Engineer: The target is an HMA domain-containing protein from Rubrobacteraceae, and the nanobody covers one face of it: a helix, the strand beside it and part of the neighbouring sheet. What does that surface look like? Here are the two chains, each numbered sequentially.
Target: MPDVTFLVSDFAGAEESEKLERALTRLEFVDLVNVDAEKGLIAVSYEGGEAELGRIESAIEEAGHTAEPSPGADPDVG
Starting nanobody: QVQLVESGGGLVQPGRSLRLSCAASGYISSISGMAWYRQAPGKQRELVASIYSFGLTKYADSVKGRFTISRDNGKNTVYLQMNSLKPEDTAVYYCNVIFRNYWGQGTQVTVSS

Predicted complex (target, then binder):
């Protein structure tokens, strides 16, 4: 089950965090989402490959954010 | 630092119910998702159910319709209501914050006649 973490600029608090979690959890191939607004990190566990990753990135962009993948990052473990 | 304590496990007969509790201490973001996981002997830990502050819940196919995850409003407590228990549900159950490594000891659930 692949995981990806994104670094996201201009993250403005809890309401945007919830909106983003809601958008990502709507994707059927997404299993888990964590949004850390204080660190500007989004962690996503999903099933699939590059196509599914692209849809995750698109959902983040549609929510109004620019996202840069940060492979191997884990909010709890550096 | 967050500490998670699971409770409510036990030995029960097939078809019975158990309610697990997960108490968290320390700082957890109000938007953080919480989940229950389980690990049976010889198997990998698997996701059982997840819950987010906005009310979305998700379930593994093997427990859908039998288990219900819930969260106390304004508290760092998550519950797993397990109905119609089967021997295949035998495992150590863990709760955690999604994408975090605050694993506790877990609580043993054993379903056996």
């Amino acid at each position: 089950m692949p995981d990806v973490t994104f670094l996201v600029s201009d993250f403005a608090g809890a309401e945007e965090s919830e909106k983003l979690e809601r958008a990502l959890t709507r994707l059927e191939f997404v299993d888990l989402v964590n949004v850390d607004a204080e660190k500007g990190l989004i962690a996503v566990s999903y099933e699939g490959g590059e196509a599914e990753l692209g849809r995750i990135e698109s959902a983040i962009e549609e929510a109004g954010h620019t996202a840069e993948p940060s492979p191997g990052a884990d909010p709890d473990v550096g | 630092q967050v500490q998670l304590v699971e409770s409510g496990g036990g030995l029960v007969q097939p078809g019975r119910s158990l309610r697990l509790s997960c108490a968290a201490s320390g700082y957890i973001s109000s938007i953080s998702g919480m989940a229950w996981y389980r690990q049976a002997p010889g198997k990998q830990r698997e996701l059982v159910a997840s819950i987010y502050s906005f009310g979305l819940t998700k379930y593994a196919d093997s427990v859908k319709g039998r288990f219900t995850i819930s969260r106390d409003n304004g508290k760092n407590t998550v519950y797993l209501q397990m109905n119609s228990l089967k021997p295949e549900d035998t495992a150590v159950y863990y709760c955690n914050v999604i994408f975090r490594n605050y694993w506790g000891q877990g609580t043993q659930v054993t379903v056996s006649s």

Analyst: It is mixed. The target's helix offers E18, E21, R22 and T25, its central strand runs from D31 to D36 with greasy L32 and V33 inside it, and D3, A43, V44 and S45 lie alongside. In the starting nanobody, CDR2 covers the helix and CDR3 covers the strands. Structures and binding effects alike come from a prediction model's scoring of the interface; none is measured.

Engineer: The first mutant carries Y27F, I98Q and F99H. Y27 has no steady target contact, I98 packs on the target's L32 and its backbone bonds to N34, and F99 lies across D3, L32 to N34 and A43 to S45. True or false: these mutations would boost the binder's affinity for the target.

Analyst: False; predicted affinity stays about level, and the parent sequence stays. The pose shifts. Q98 takes over much of the old F99 site, hydrogen bonding to the target's D3, while H99 only grazes A73. S32 also gains a hydrogen bond to E21. These new polar contacts may offset the lost greasy ones.

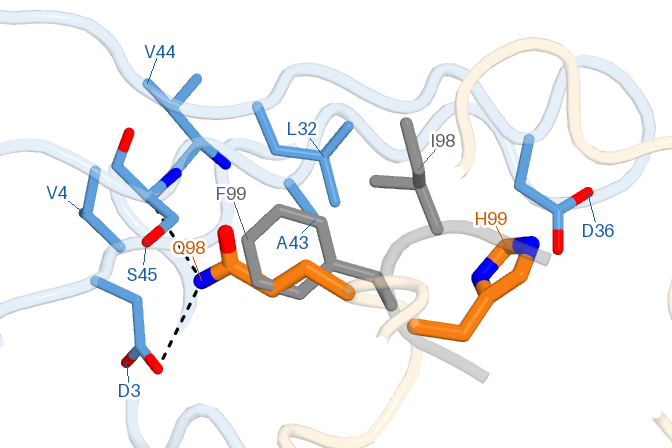
Close-up of I98Q and F99H near the target's D3, V4, L32, D36 and A43 to S45, with old side chains gray, new ones orange and target residues blue. In every panel, a dashed line is a polar contact in that particular model; the description keeps to bonds found in a majority of the models.

Engineer: Next, S50A, L56T and R100N. S50 lightly touches the target's D31 and L32, L56 packs on T25, and R100 forms a salt bridge with D36 and rests on D76. What do they do to binding together?

Analyst: They weaken it, by prediction, so the parent sequence stays. The model gives no reliable placement for this mutant, so its new contacts can't be read. Asparagine has no charge to pair with D36, which may contribute, but the three mutations can't be separated.

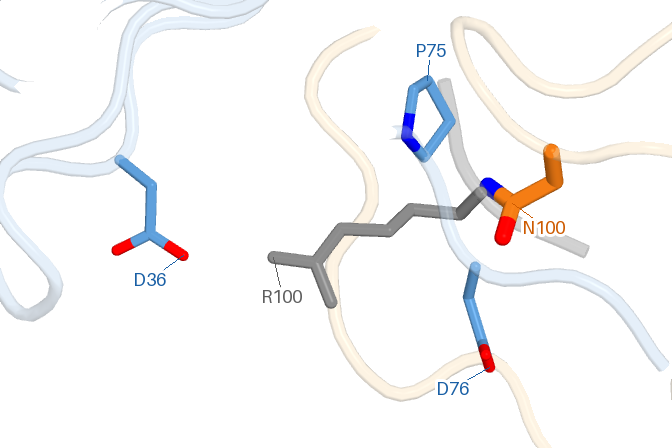
Close-up of R100N near the target's D36, P75 and D76.

Engineer: Now S50F, I98V and Y102V. S50 and I98 have the contacts already described, and Y102 has no steady one. Would this mutant tighten or loosen the grip on the target?

Analyst: Loosen it, the model predicts; the parent sequence is kept. Again the pose is too uncertain to list contacts. Phenylalanine is far bulkier than serine and may crowd the strand at D31 and L32, though nothing here isolates it.

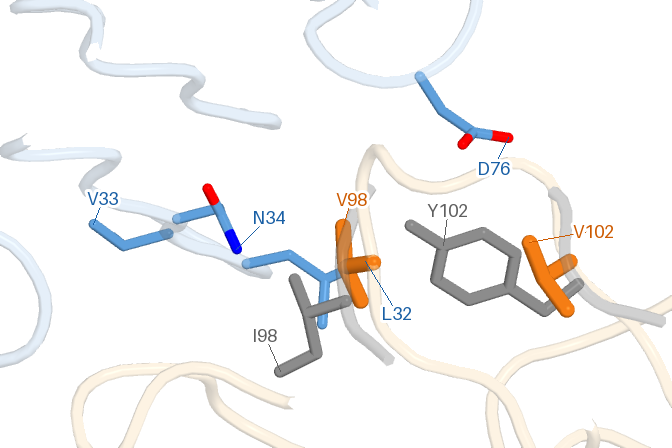
Close-up of I98V and Y102V, laid onto the earlier design's pose, near the target's L32, V33, N34 and D76.

Engineer: Then F99Y, N101Y and Y102N. F99 covers that broad greasy patch, N101 packs on the target's D76 and bonds to it through its backbone, and Y102 touches nothing steadily. Is this mutant worse at binding the target than the parent sequence?

Analyst: No, it is predicted to be roughly equivalent, and the parent sequence stays. The binder shifts: Y99 now packs on the target's P75, Y101 on D74, and N102 grazes D76. S32 bonds to E21 and A35 reaches L32, while Y52 lets go of E21. The contacts gained elsewhere may balance those lost.

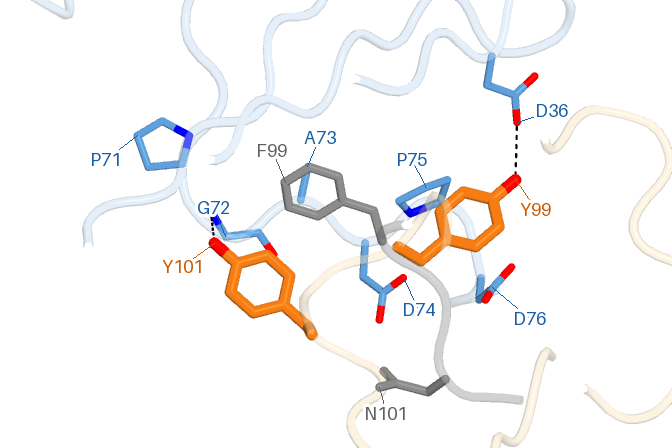
Close-up of F99Y and N101Y near the target's D36 and P71 to D76.

Engineer: F99M comes alone, replacing the same phenylalanine on D3, L32 to N34 and A43 to S45. True or false: it would boost affinity.

Analyst: True; predicted affinity goes up, and M99 is carried forward in a new parent sequence. M99 keeps every one of those target contacts except N34, and K58 stops packing on T25. The contact list doesn't explain a gain. Methionine's slimmer, flexible side chain may simply fit the patch better.

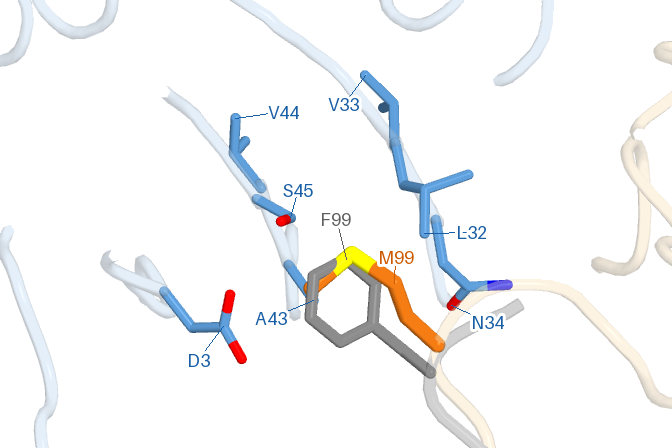
Close-up of F99M near the target's D3, L32 to N34 and A43 to S45.

Engineer: R100Q, also alone. In this parent sequence R100 forms salt bridges with the target's D36 and D76, packs on N34, P75 and D76, and bonds to the backbone of P75, with K39 close by. What does the mutation do to binding?

Analyst: It weakens binding in the prediction, so R100 stays. No trustworthy pose emerges for Q100. Glutamine is polar but neutral, so losing the charge pairing with two acids is the likely reason.

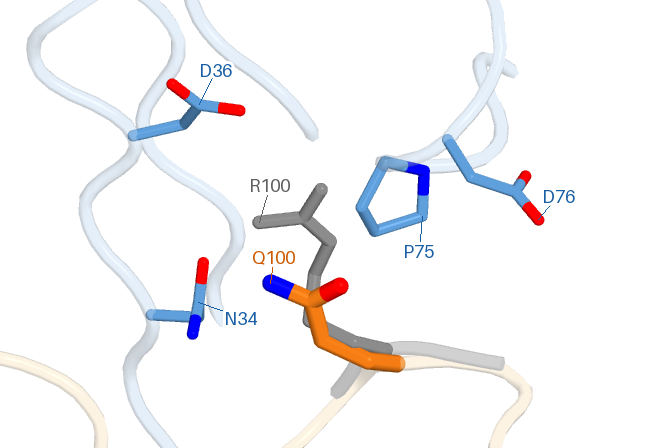
Close-up of R100Q near the target's N34, D36, P75 and D76.

Engineer: Y52M, F54W and R100M together. Y52 packs on the target's T25 and V33 and its side chain bonds to V33's backbone; F54 packs on E18, E21 and R22; R100 is as before. Tighter or looser?

Analyst: Much looser, as modelled, and the parent sequence stands. The placement is unreliable. Methionine can supply neither Y52's hydrogen bond nor R100's charge, which may account for much of the loss, but the shares are unknown.

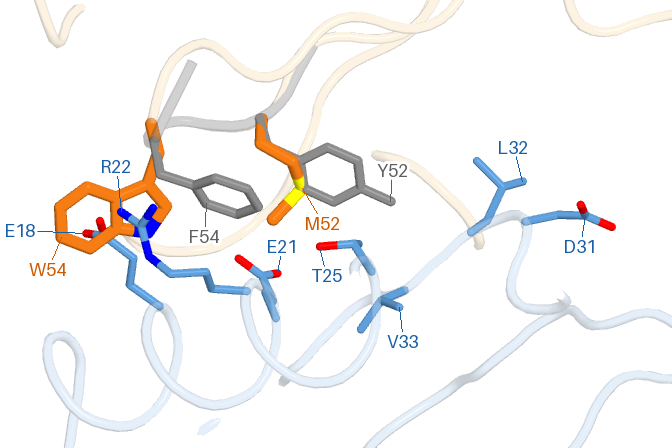
Close-up of Y52M and F54W, laid onto the earlier design's pose, near the target's E18, E21, R22, T25 and D31 to V33.

Engineer: S32H, M99Y and R100Y. S32 bonds to the target's E21, M99 fills the greasy patch, and R100 pairs with D36 and D76. Is this mutant worse than the parent sequence?

Analyst: Yes, far worse by prediction; nothing is carried forward. No dependable pose is available. Tyrosine at 100 gives up the positive charge facing two acids, a plausible part of the loss, though the other two mutations may matter as much.

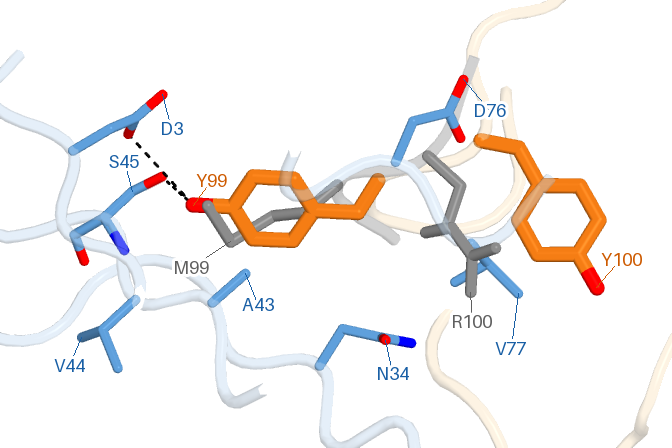
Close-up of M99Y and R100Y near the target's D3, N34, A43 to S45, D76 and V77.

Engineer: I98M by itself. I98 packs on the target's L32, with a backbone hydrogen bond to N34. True or false: it would boost affinity.

Analyst: False; predicted affinity goes down, and I98 stays. The mutant's contacts can't be resolved. Both side chains are greasy, so shape is the likelier issue: methionine is longer and floppier than isoleucine.

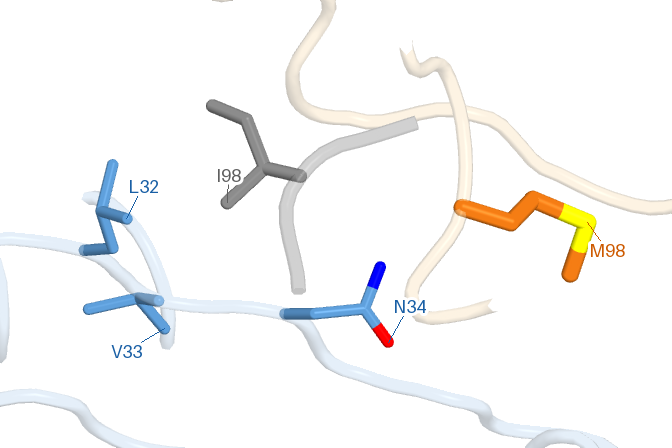
Close-up of I98M, laid onto the earlier design's pose, near the target's L32, V33 and N34.

Engineer: S50N, F54L and L56S. S50 grazes the target's L32, F54 packs on E18, E21 and R22, and L56 packs on T25. What do they do to binding?

Analyst: They weaken it severely, according to the model, and the parent sequence stays. The pose is not confident. F54 loses its aromatic ring and L56 its greasy bulk, so CDR2 probably holds the helix less well, but no single mutation can be blamed.

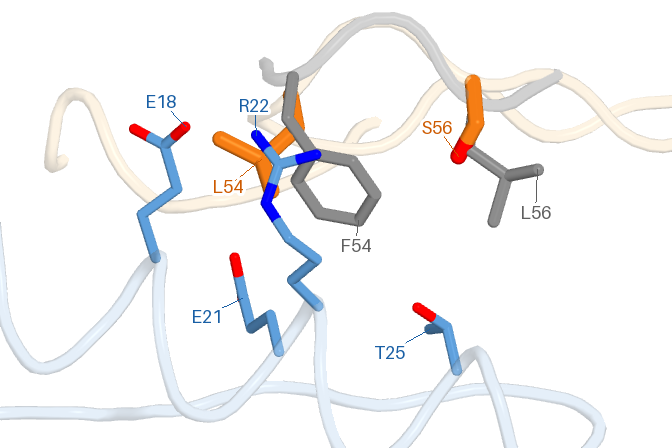
Close-up of F54L and L56S, laid onto the earlier design's pose, near the target's E18, E21, R22 and T25.

Engineer: S29G, K58G and R100P. S29 brushes the target's E38, K58's side chain bonds to the backbone of V30, and R100 makes its salt bridges. Would these tighten or loosen the grip?

Analyst: Loosen it, by prediction; all three parent residues remain. There is no clear pose to inspect. Glycine has no side chain to reach V30 and proline carries no charge, so both anchors are probably lost.

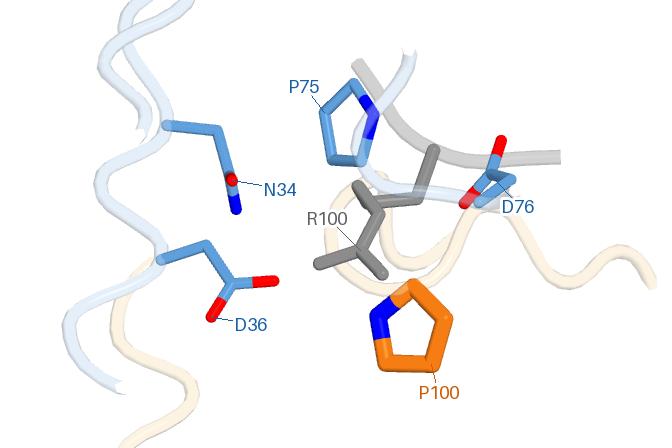
Close-up of R100P, laid onto the earlier design's pose, near the target's N34, D36, P75 and D76.

Engineer: Y52F, I98M and M99D. Y52 bonds to V33's backbone and packs on the target's T25 and V33, I98 packs on L32, and M99 covers the greasy patch. Is the mutant worse than the parent sequence?

Analyst: Yes, it is predicted to be worse, and the parent sequence stays. Its pose is unclear. M99D puts a negative charge at a largely greasy site that also holds the target's acidic D3, a likely problem, while I98M already weakens predicted binding alone.

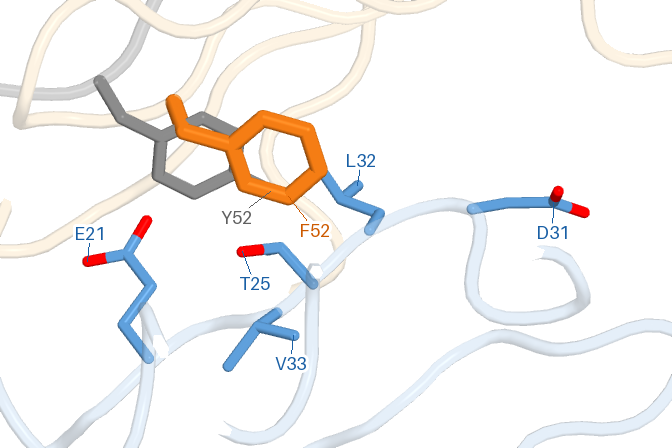
Close-up of Y52F near the target's E21, T25 and D31 to V33.

Engineer: I98H, M99Y and R100Y, replacing the L32 contact, the greasy-patch contact and the arginine that pairs with the target's D36 and D76. True or false: affinity would rise.

Analyst: False; it goes down in the prediction, and the parent sequence is kept. Here the contacts are visible, in a shifted pose. H98 bonds to the target's D3, S45 and V44 backbone, Y99 packs on N34, D36 and P75, but Y100 only skims D76 and V77. Losing the arginine's charge pairs may outweigh the gains, though the contacts don't settle it.

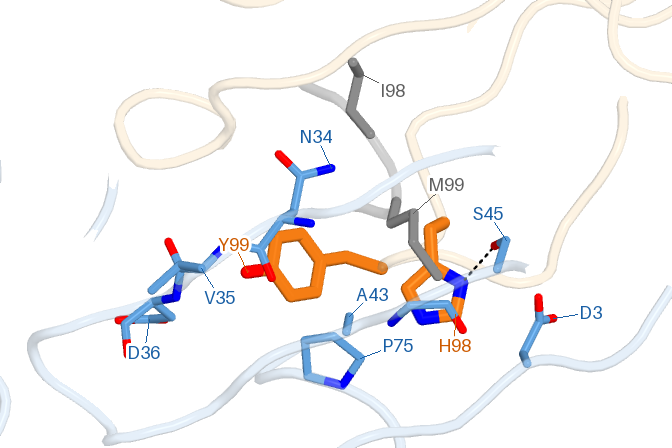
Close-up of I98H and M99Y near the target's D3, N34 to D36, A43 to S45 and P75.

Engineer: S32Y, G33N and R100Y. S32 bonds to the target's E21, G33 barely meets E21, and R100 has its salt bridges with D36 and D76. What do these do to binding?

Analyst: They strengthen it greatly, the model predicts, so Y32, N33 and Y100 join M99 in the new parent sequence. The pose shifts. N33 bonds to the target's E21, N34 and V33 backbone; Y100 bonds to D36 and packs on K39; Y32 merely grazes N34. N33's polar side chain suits this polar spot and may help most, but the trio is untested apart.

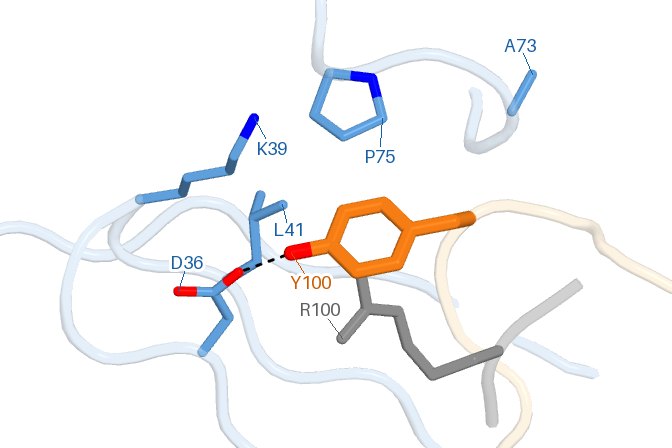
Close-up of R100Y, with the old binder laid onto the new pose, near the target's D36, K39, L41, A73 and P75.

Engineer: Y52F, F54W and V97I. Y52 packs on the target's T25, L32 and V33 and bonds to V33's backbone, F54 packs on E18, E21 and R22, and V97's backbone bonds to N34. Tighter or looser?

Analyst: Neither, by prediction; the parent sequence stays. F52 loses the V33 contacts, W54 adds T25 to its helix contacts, and I97 keeps the backbone bond. Tryptophan's larger aromatic surface may make up for the missing hydroxyl.

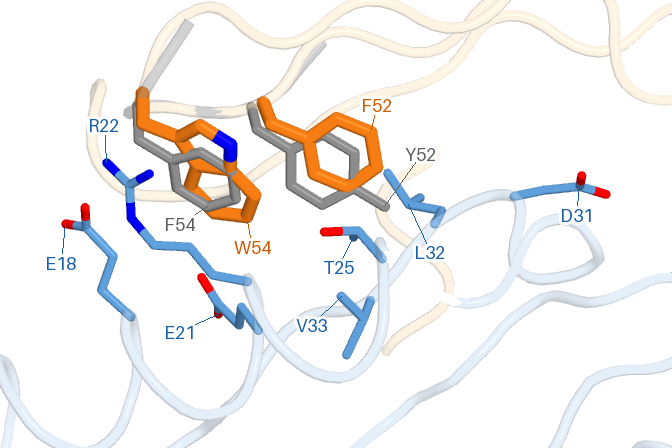
Close-up of Y52F and F54W near the target's E18, E21, R22, T25 and D31 to V33.

Engineer: Y52F and F54W again, now with I98V. I98 currently packs on the target's D3, L32 and S45. Is this mutant worse than the parent sequence?

Analyst: No, it is predicted to be about equivalent, and the parent sequence stays. V98 keeps those contacts and adds A43. K58 swaps its salt bridge with D31 for bonds to the backbones of T25 and L27. Valine, compact and branched like isoleucine, seems to fit much the same space.

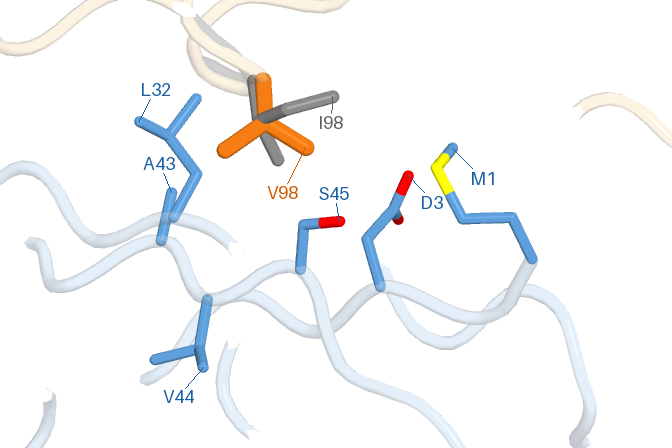
Close-up of I98V near the target's M1, D3, L32 and A43 to S45.

Engineer: F54Y alone, at the residue packing on the target's E18, E21 and R22. True or false: it would boost affinity.

Analyst: False; predicted affinity goes down, and F54 stays. Y54 only brushes E21 and T25, and I31 and N33 stop packing on N34. The added hydroxyl may be poorly accommodated where a plain ring packs well.

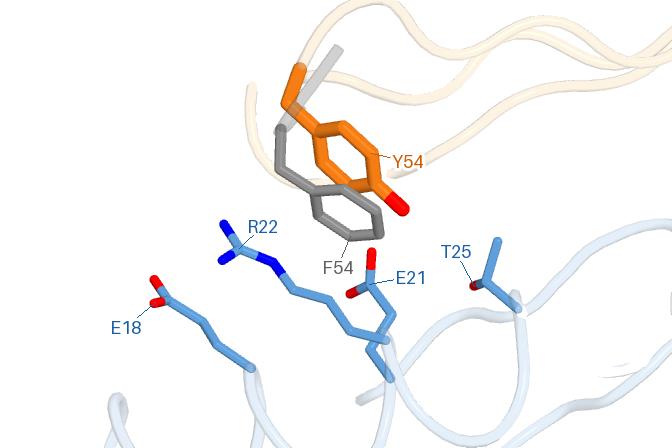
Close-up of F54Y near the target's E18, E21, R22 and T25.

Engineer: Which design stands at the end?

Analyst: The parent sequence with S32Y, G33N, F99M and R100Y. It is predicted to bind far better than the starting nanobody, with moderate confidence in the interface.
Final nanobody: QVQLVESGGGLVQPGRSLRLSCAASGYISSIYNMAWYRQAPGKQRELVASIYSFGLTKYADSVKGRFTISRDNGKNTVYLQMNSLKPEDTAVYYCNVIMYNYWGQGTQVTVSS

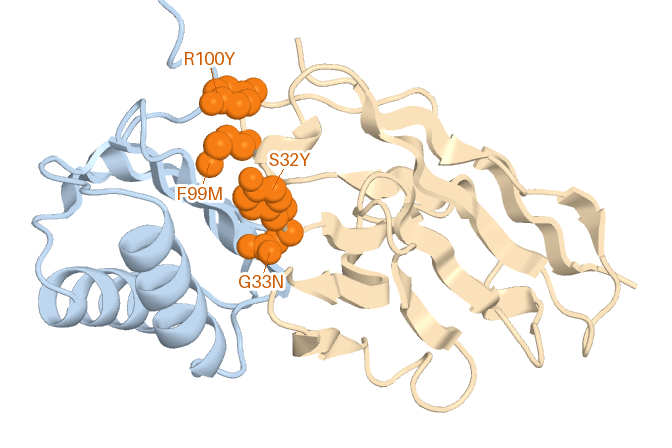
The whole final complex, target pale blue and binder pale orange, with the side chains that differ from the start as orange spheres.

Engineer: So what does this target want from a binder?

Analyst: Against the helix, the predictions favor a plain aromatic at 54: phenylalanine, or tryptophan when paired with Y52F. Tyrosine there loses alone, and leucine loses in company. Position 52 favors an aromatic too. L56 packs on T25, and K58 reaches the loop backbone and D31; replacements that shrink them appear only in weaker mutants. Keep S50, since alanine, phenylalanine and asparagine all sit in losing combinations.

Against the strands, 98 favors compact, branched isoleucine or valine over methionine, and 99 favors methionine over phenylalanine. Avoid an acid at 99, a caution drawn from one combined mutant. N33 looks valuable for its polar bonds to E21 and N34. Position 100 depends on context: arginine beats glutamine in the earlier pose, while tyrosine succeeds only alongside Y32 and N33. In both cases, the side chain at 100 engages D36.